# Designing a minibinder against a NIPSNAP domain

The surface this binder covers combines a helical stretch rich in methionine, a neighbouring loop and an arginine on a strand. It belongs to a NIPSNAP domain-containing protein from Ramlibacter, and the 83-residue minibinder meets it with helices 1 and 4. All structures and binding outcomes here come from computation, not measurement.

Target sequence: MYTFIREVSFKTMADMMRGLPVAQRMVKHYKEVGGVDIQIQRALSGSPVCVRFVAQLDSLDEWQRVQSKIATDPEFHKMLGEMGPLVDGGRTNDQLWQS

Starting binder: MDEEREYRFEFLFDVVRRFENTPDYEESRDKLKEYRERFENGDYDAEDLVEELEELFAVLFKYDPDPLWQDALREALELIRNA

Each step makes one or more substitutions in the current lead, the best binder so far, and is compared with it.

## 1. What does E3Y do near the start of helix 1?

E3Y scores below the starting design. Tyrosine rests against target Pro21 as glutamate did, so the ring finds no new partner. Meanwhile, binder Glu4 loses touch with target Met17, and binder Glu75 loses its hydrogen bond to the backbone of target Ala14. These losses may explain the decline.

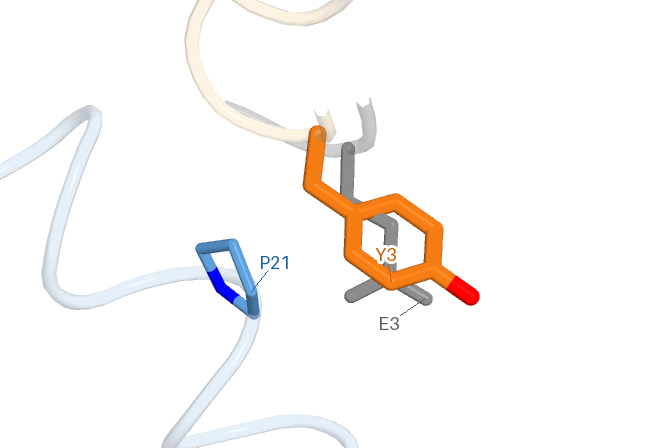
E3Y beside target Pro21, with the old side chain gray, the new one orange and target residues blue, as in all close-ups. Each close-up shows one of several predicted models, with close polar atoms joined by dashes; the text counts only contacts that most of the models share.

## 2. How does E3D fare at the same position?

E3D scores about level with the starting design, which stays the lead. The shorter aspartate no longer reaches target Pro21 steadily, and binder Arg8 slips off target Met17. Neither contact seems essential here.

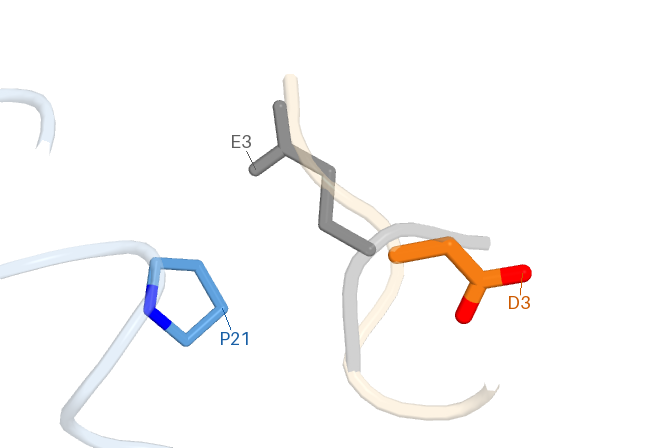
E3D beside target Pro21.

## 3. Does R36A in helix 2 matter?

Predicted binding is essentially unchanged by R36A, and it is not kept. Neither arginine nor alanine makes steady contact with the target. Binder Glu75 again loses its bond to target Ala14, so that loss alone is unlikely to explain step 1.

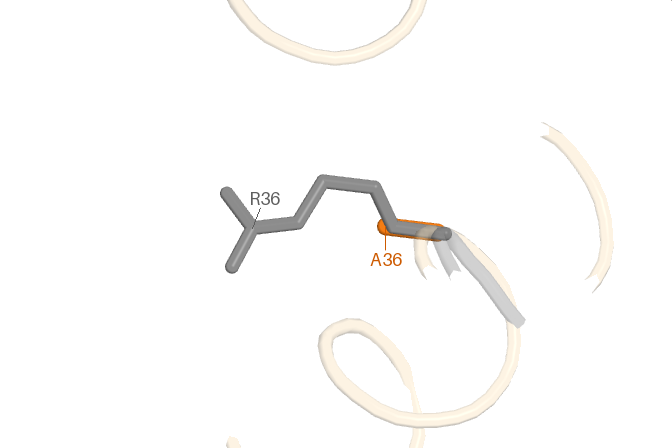
R36A, with no target residue close enough to be drawn.

## 4. What follows from E3L, E10D and L68H together?

The trio scores far below the lead, and the binder cannot be placed reliably. Previously, binder Glu3 touched target Pro21, Glu10 in helix 1 formed a salt bridge with target Arg42, and Leu68 in helix 4 grazed target Gly46 and Pro48. Shortening the acid could strain that bridge, but no substitution can be singled out.

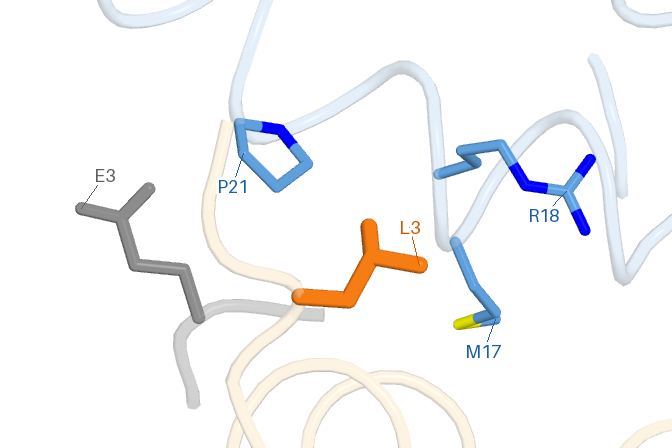
E3L laid onto the earlier design's pose, near target Met17, Arg18 and Pro21.

## 5. What follows from Y7Q, R17K and L68E together?

This combination is predicted to strengthen binding and becomes the current lead. In helix 1, Gln7 keeps the tyrosine's contacts with target Leu20 and Pro21, adds Met17, and hydrogen-bonds to target Arg42 instead of Gln24. Binder Arg17 sat near the like charge of target Arg42, whereas Lys17 lies against target Leu44. Binder Glu68 settles onto target Pro48.

Binder Glu4 also gains a salt bridge with target Arg18, while binder Glu10 loses its bridge to target Arg42. Reduced repulsion and a closer fit may both help, though the credit belongs to the group.

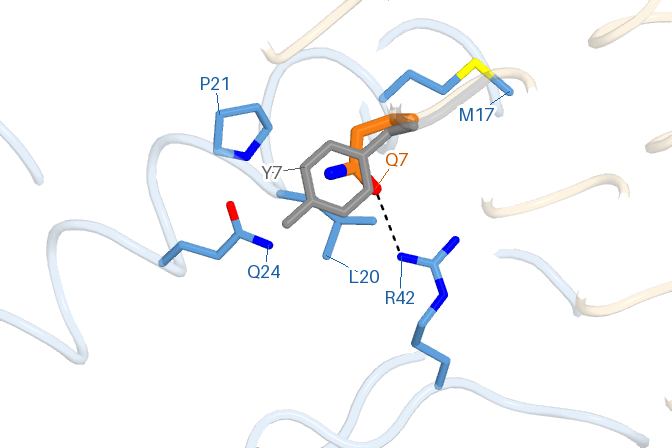
Y7Q among target Met17, Leu20, Pro21, Gln24 and Arg42.

## 6. How does L79A in helix 4 fare?

Predicted binding weakens sharply with L79A. Leucine covers target Ala14 and Met17, while alanine holds steadily to neither, and binder Gln7 loses its bond to target Arg42. This nonpolar patch appears to need a side chain with more reach than a methyl group.

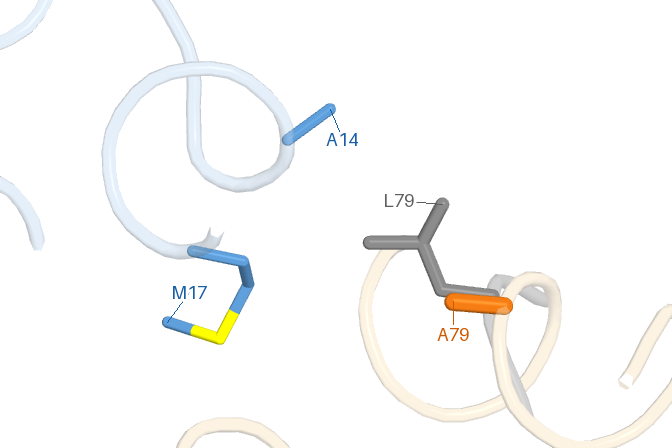
L79A beside target Ala14 and Met17.

## 7. What does A72Y do in helix 4?

A72Y scores below the current lead. Tyrosine keeps alanine's contacts with target Met13 and Pro48 and adds Val49, so the contacts do not explain the decline. The ring may be too bulky for this space.

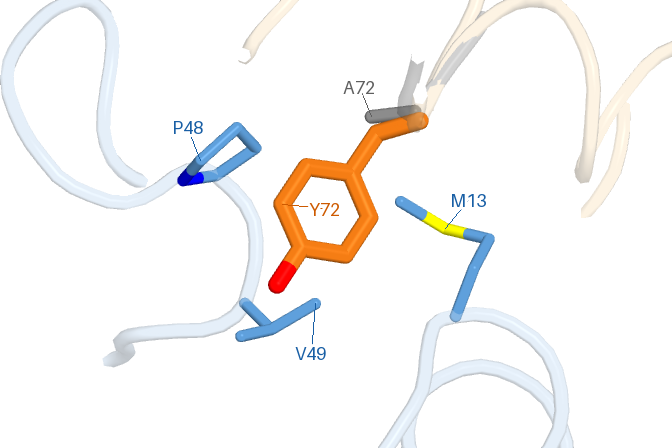
A72Y with target Met13, Pro48 and Val49.

## 8. What follows from pairing E4R and R8K?

The pair is predicted to weaken binding greatly. Binder Glu4 lay against target Met17 and formed a salt bridge with target Arg18, which the new arginine only brushes. One turn along helix 1, Lys8 keeps little of arginine's contact with target Met17. Binder Glu3 and Gln7 lose contacts too. The charge reversal is a plausible cause, but this step does not isolate it.

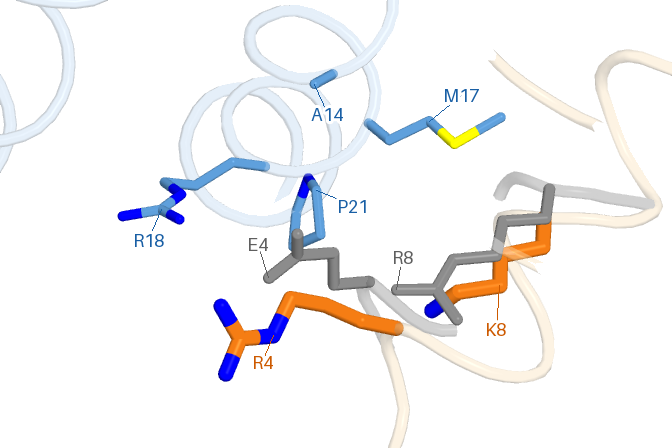
E4R and R8K near target Ala14, Met17, Arg18 and Pro21.

## 9. How do E3K, R8N and E10S fare in helix 1?

Together they score well below the current lead. Binder Lys3 still touches target Pro21, and Ser10, like the glutamate before it, only skims target Arg42. The short, polar Asn8 largely gives up target Met17. Poorer cover of that methionine could contribute, as could adding positive charge and removing acids near an arginine-bearing surface.

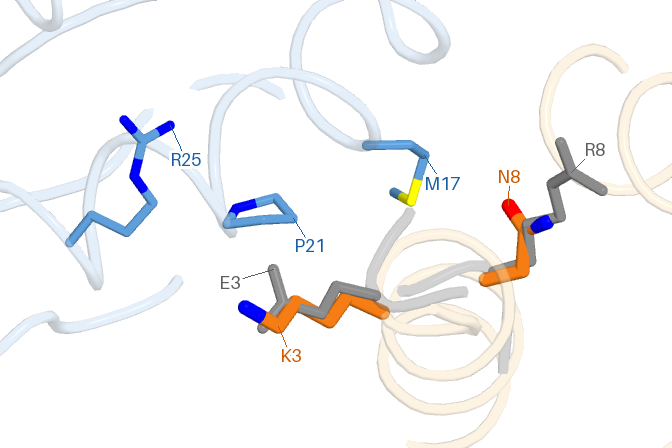
E3K and R8N near target Met17, Pro21 and Arg25.

## 10. What does E4K do?

E4K drops the design far below the current lead. Lysine cannot form glutamate's salt bridge with target Arg18 and also loses target Met17. Binder Glu10 regains its bridge to target Arg42, but this does not make up the loss. Position 4 appears to need its negative charge.

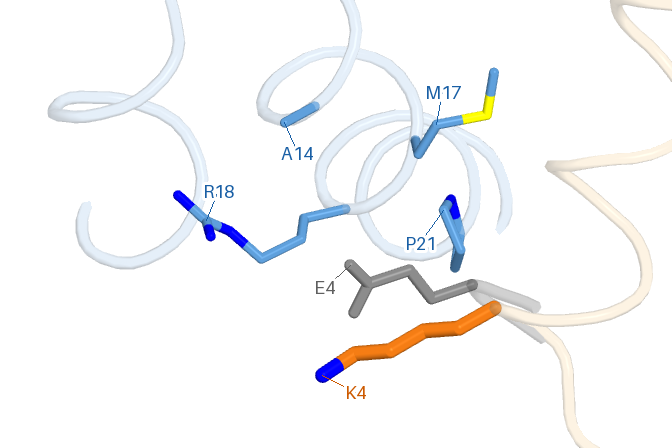
E4K near target Ala14, Met17, Arg18 and Pro21.

## 11. What follows from F11E, R18V and A76E together?

These score far below the current lead, with no dependable binding arrangement. In helix 1, Phe11 covered target Met13 and Pro48, and binder Arg18 lay along target Leu44 and hydrogen-bonded to its backbone. Ala76 in helix 4 grazed target Met17. The substitutions put charges beside nonpolar residues and remove a side-chain hydrogen bond donor, any of which could be costly.

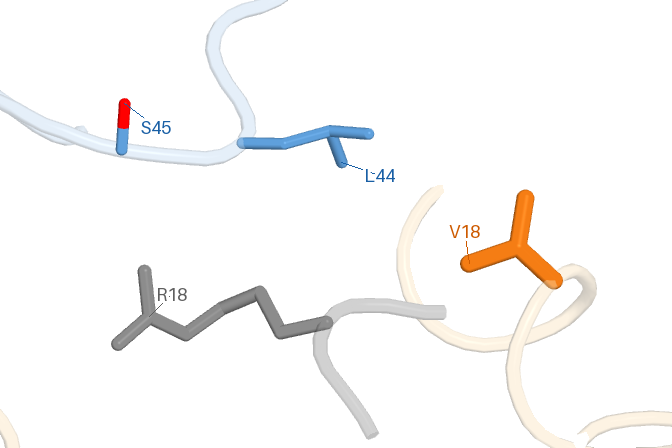
R18V laid onto the earlier design's pose, beside target Leu44 and Ser45.

## 12. How does E4R fare alone?

E4R by itself is predicted to weaken binding severely. The new arginine touches target Arg18, but like charges now meet where there was a salt bridge, and contact with target Met17 is gone. This agrees with E4K and suggests that the reversal could account for step 8.

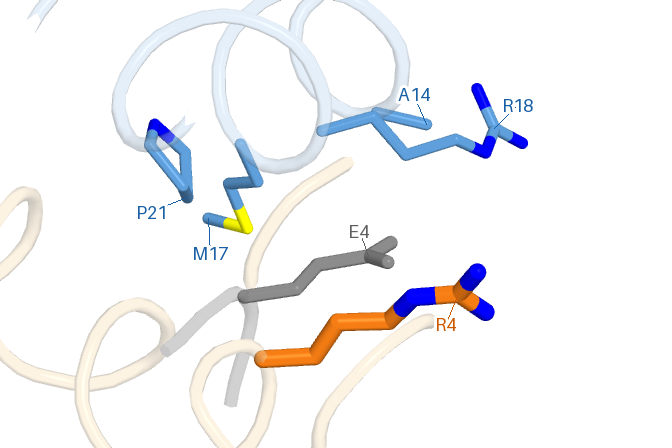
E4R near target Ala14, Met17, Arg18 and Pro21.

## 13. What follows from pairing R8L and E68V?

The pair scores above the current lead and replaces it. Binder Leu8 meets target Met17 and Val68 meets target Pro48, the same partners as before. Nonpolar side chains probably suit these residues better than charged ones, which are costly to shield from water. The design improves even though binder Leu79 loses target Met17, but neither substitution can take sole credit.

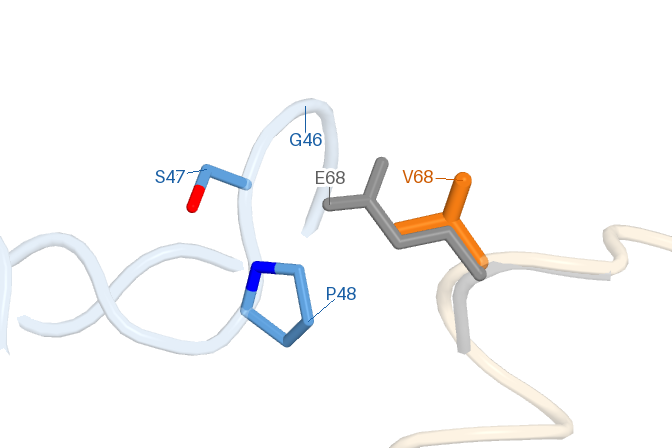
E68V beside target Gly46, Ser47 and Pro48.

## 14. What does A76V do in helix 4?

A76V is predicted to strengthen binding, so it is carried forward. Alanine has only glancing contact with target Met13 in the preceding lead, while valine sits against it. With no other contacts changing, the extra methyl groups probably fill a small nonpolar gap.

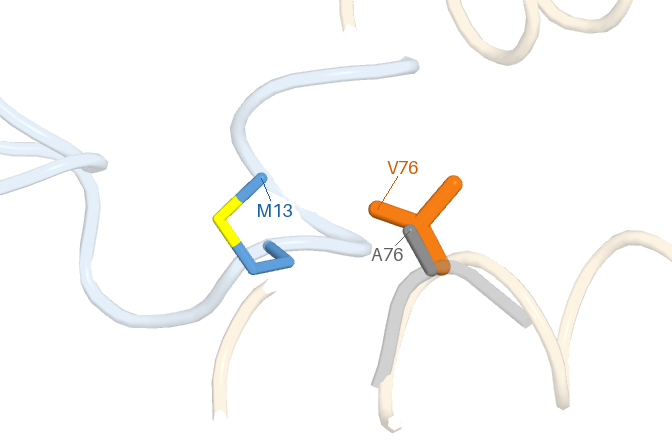
A76V beside target Met13.

## 15. How does F11L fare in helix 1?

F11L scores far below the current lead. Leucine keeps target Met13 and adds Met17, but binder Lys17 and Arg18 no longer rest against target Leu44. The flat phenylalanine ring may seat the helix in a way that branched leucine cannot.

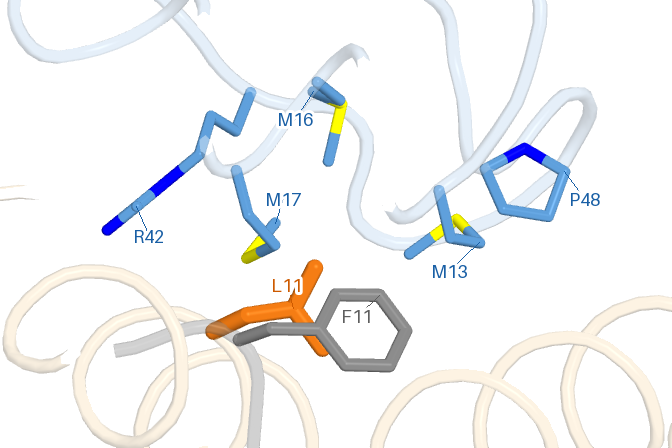
F11L among target Met13, Met16, Met17, Arg42 and Pro48.

## 16. What does D14F do in helix 1?

A large loss of predicted binding follows D14F. Phenylalanine touches target Arg42, Ala43 and Leu44 but gives up aspartate's salt bridge with Arg42. Charge pairing seems to be worth more here than broader contact.

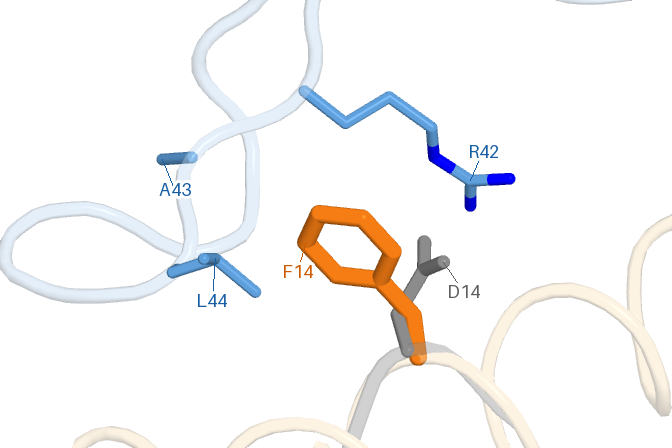
D14F beside target Arg42, Ala43 and Leu44.

## 17. What follows from Q7E, F11H and E75M together?

The set scores far below the current lead, and its placement is uncertain. Binder Gln7 lay across target Met17, Leu20 and Pro21, and Phe11 against target Met13. Glu75 in helix 4 hydrogen-bonded to the backbone of that same Met13, an interaction poorly suited to methionine. Losing this bond or making the nonpolar contacts more polar could be responsible.

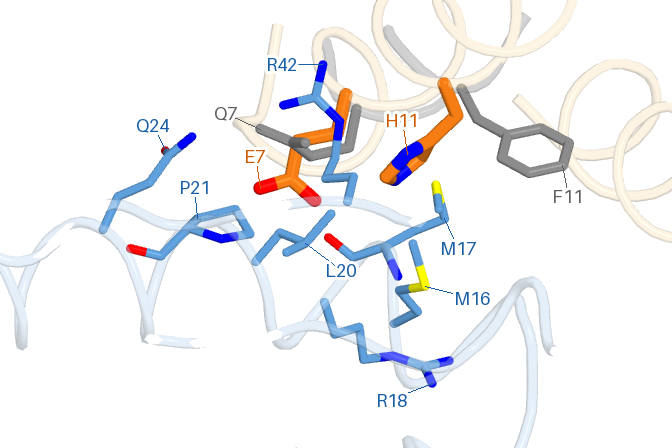
F11H and Q7E laid onto the earlier design's pose, near target Met17, Leu20, Pro21 and Arg42.

## 18. How do E4F, D14Y and R18Q fare in helix 1?

This variant falls far below the current lead and yields no trustworthy complex. It removes the acids that pair with target Arg18 and Arg42, along with the binder arginine that bonds to the backbone of target Leu44. The outcome fits the earlier single substitutions at positions 4 and 14, though each share is unknown.

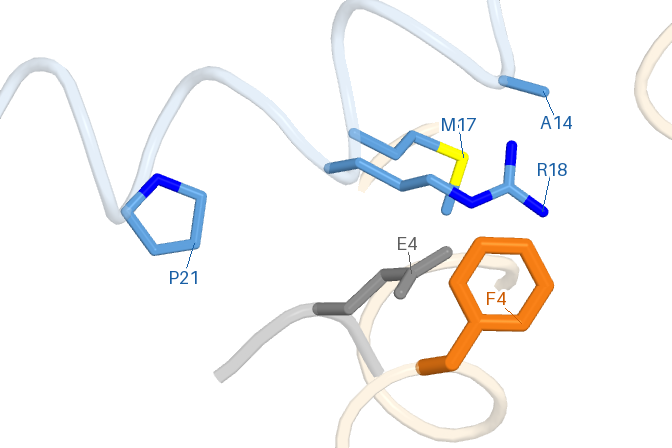
E4F near target Ala14, Met17, Arg18 and Pro21.

## What this target wants from a binder

The best design comes from step 14 and carries Y7Q, R8L, R17K, L68V and A76V. It scores far above the start, and its interface is predicted with confidence.

Final binder: MDEEREQLFEFLFDVVKRFENTPDYEESRDKLKEYRERFENGDYDAEDLVEELEELFAVLFKYDPDPVWQDALREVLELIRNA

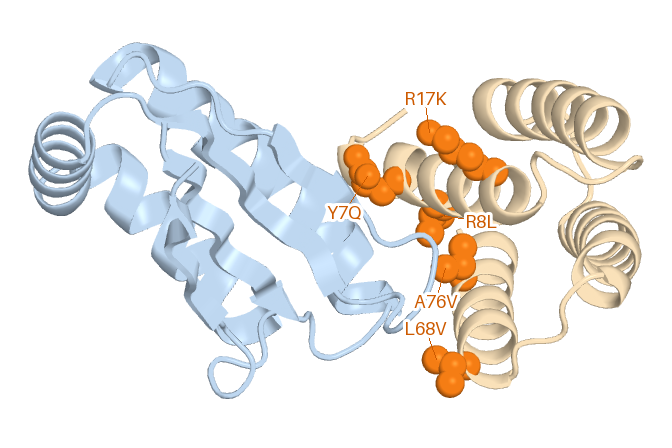
The final complex, with the target pale blue, the binder pale orange and side chains that differ from the start as orange spheres.

The predictions favor acids at binder positions 4 and 14, paired with target Arg18 and Arg42. They also favor well-fitted nonpolar side chains: Phe11 and Val76 on target Met13, Leu79 on target Ala14, and a small Ala72 between target Met13 and Pro48. Binder Leu8 and Val68 are supported as a pair, and Gln7 and Lys17 as part of a group.

Binder Trp69 spans the target loop from Ala43 to Pro48, while binder Arg18 and Glu75 hydrogen-bond to the target's backbone. These look worth keeping, although Trp69 is never varied and the other two never alone.

The predictions argue against positive charge at binder position 4, an aromatic ring at 3, 14 or 72, leucine at 11 and alanine at 79. On this surface, matching charge and shape appears to matter more than touching additional residues.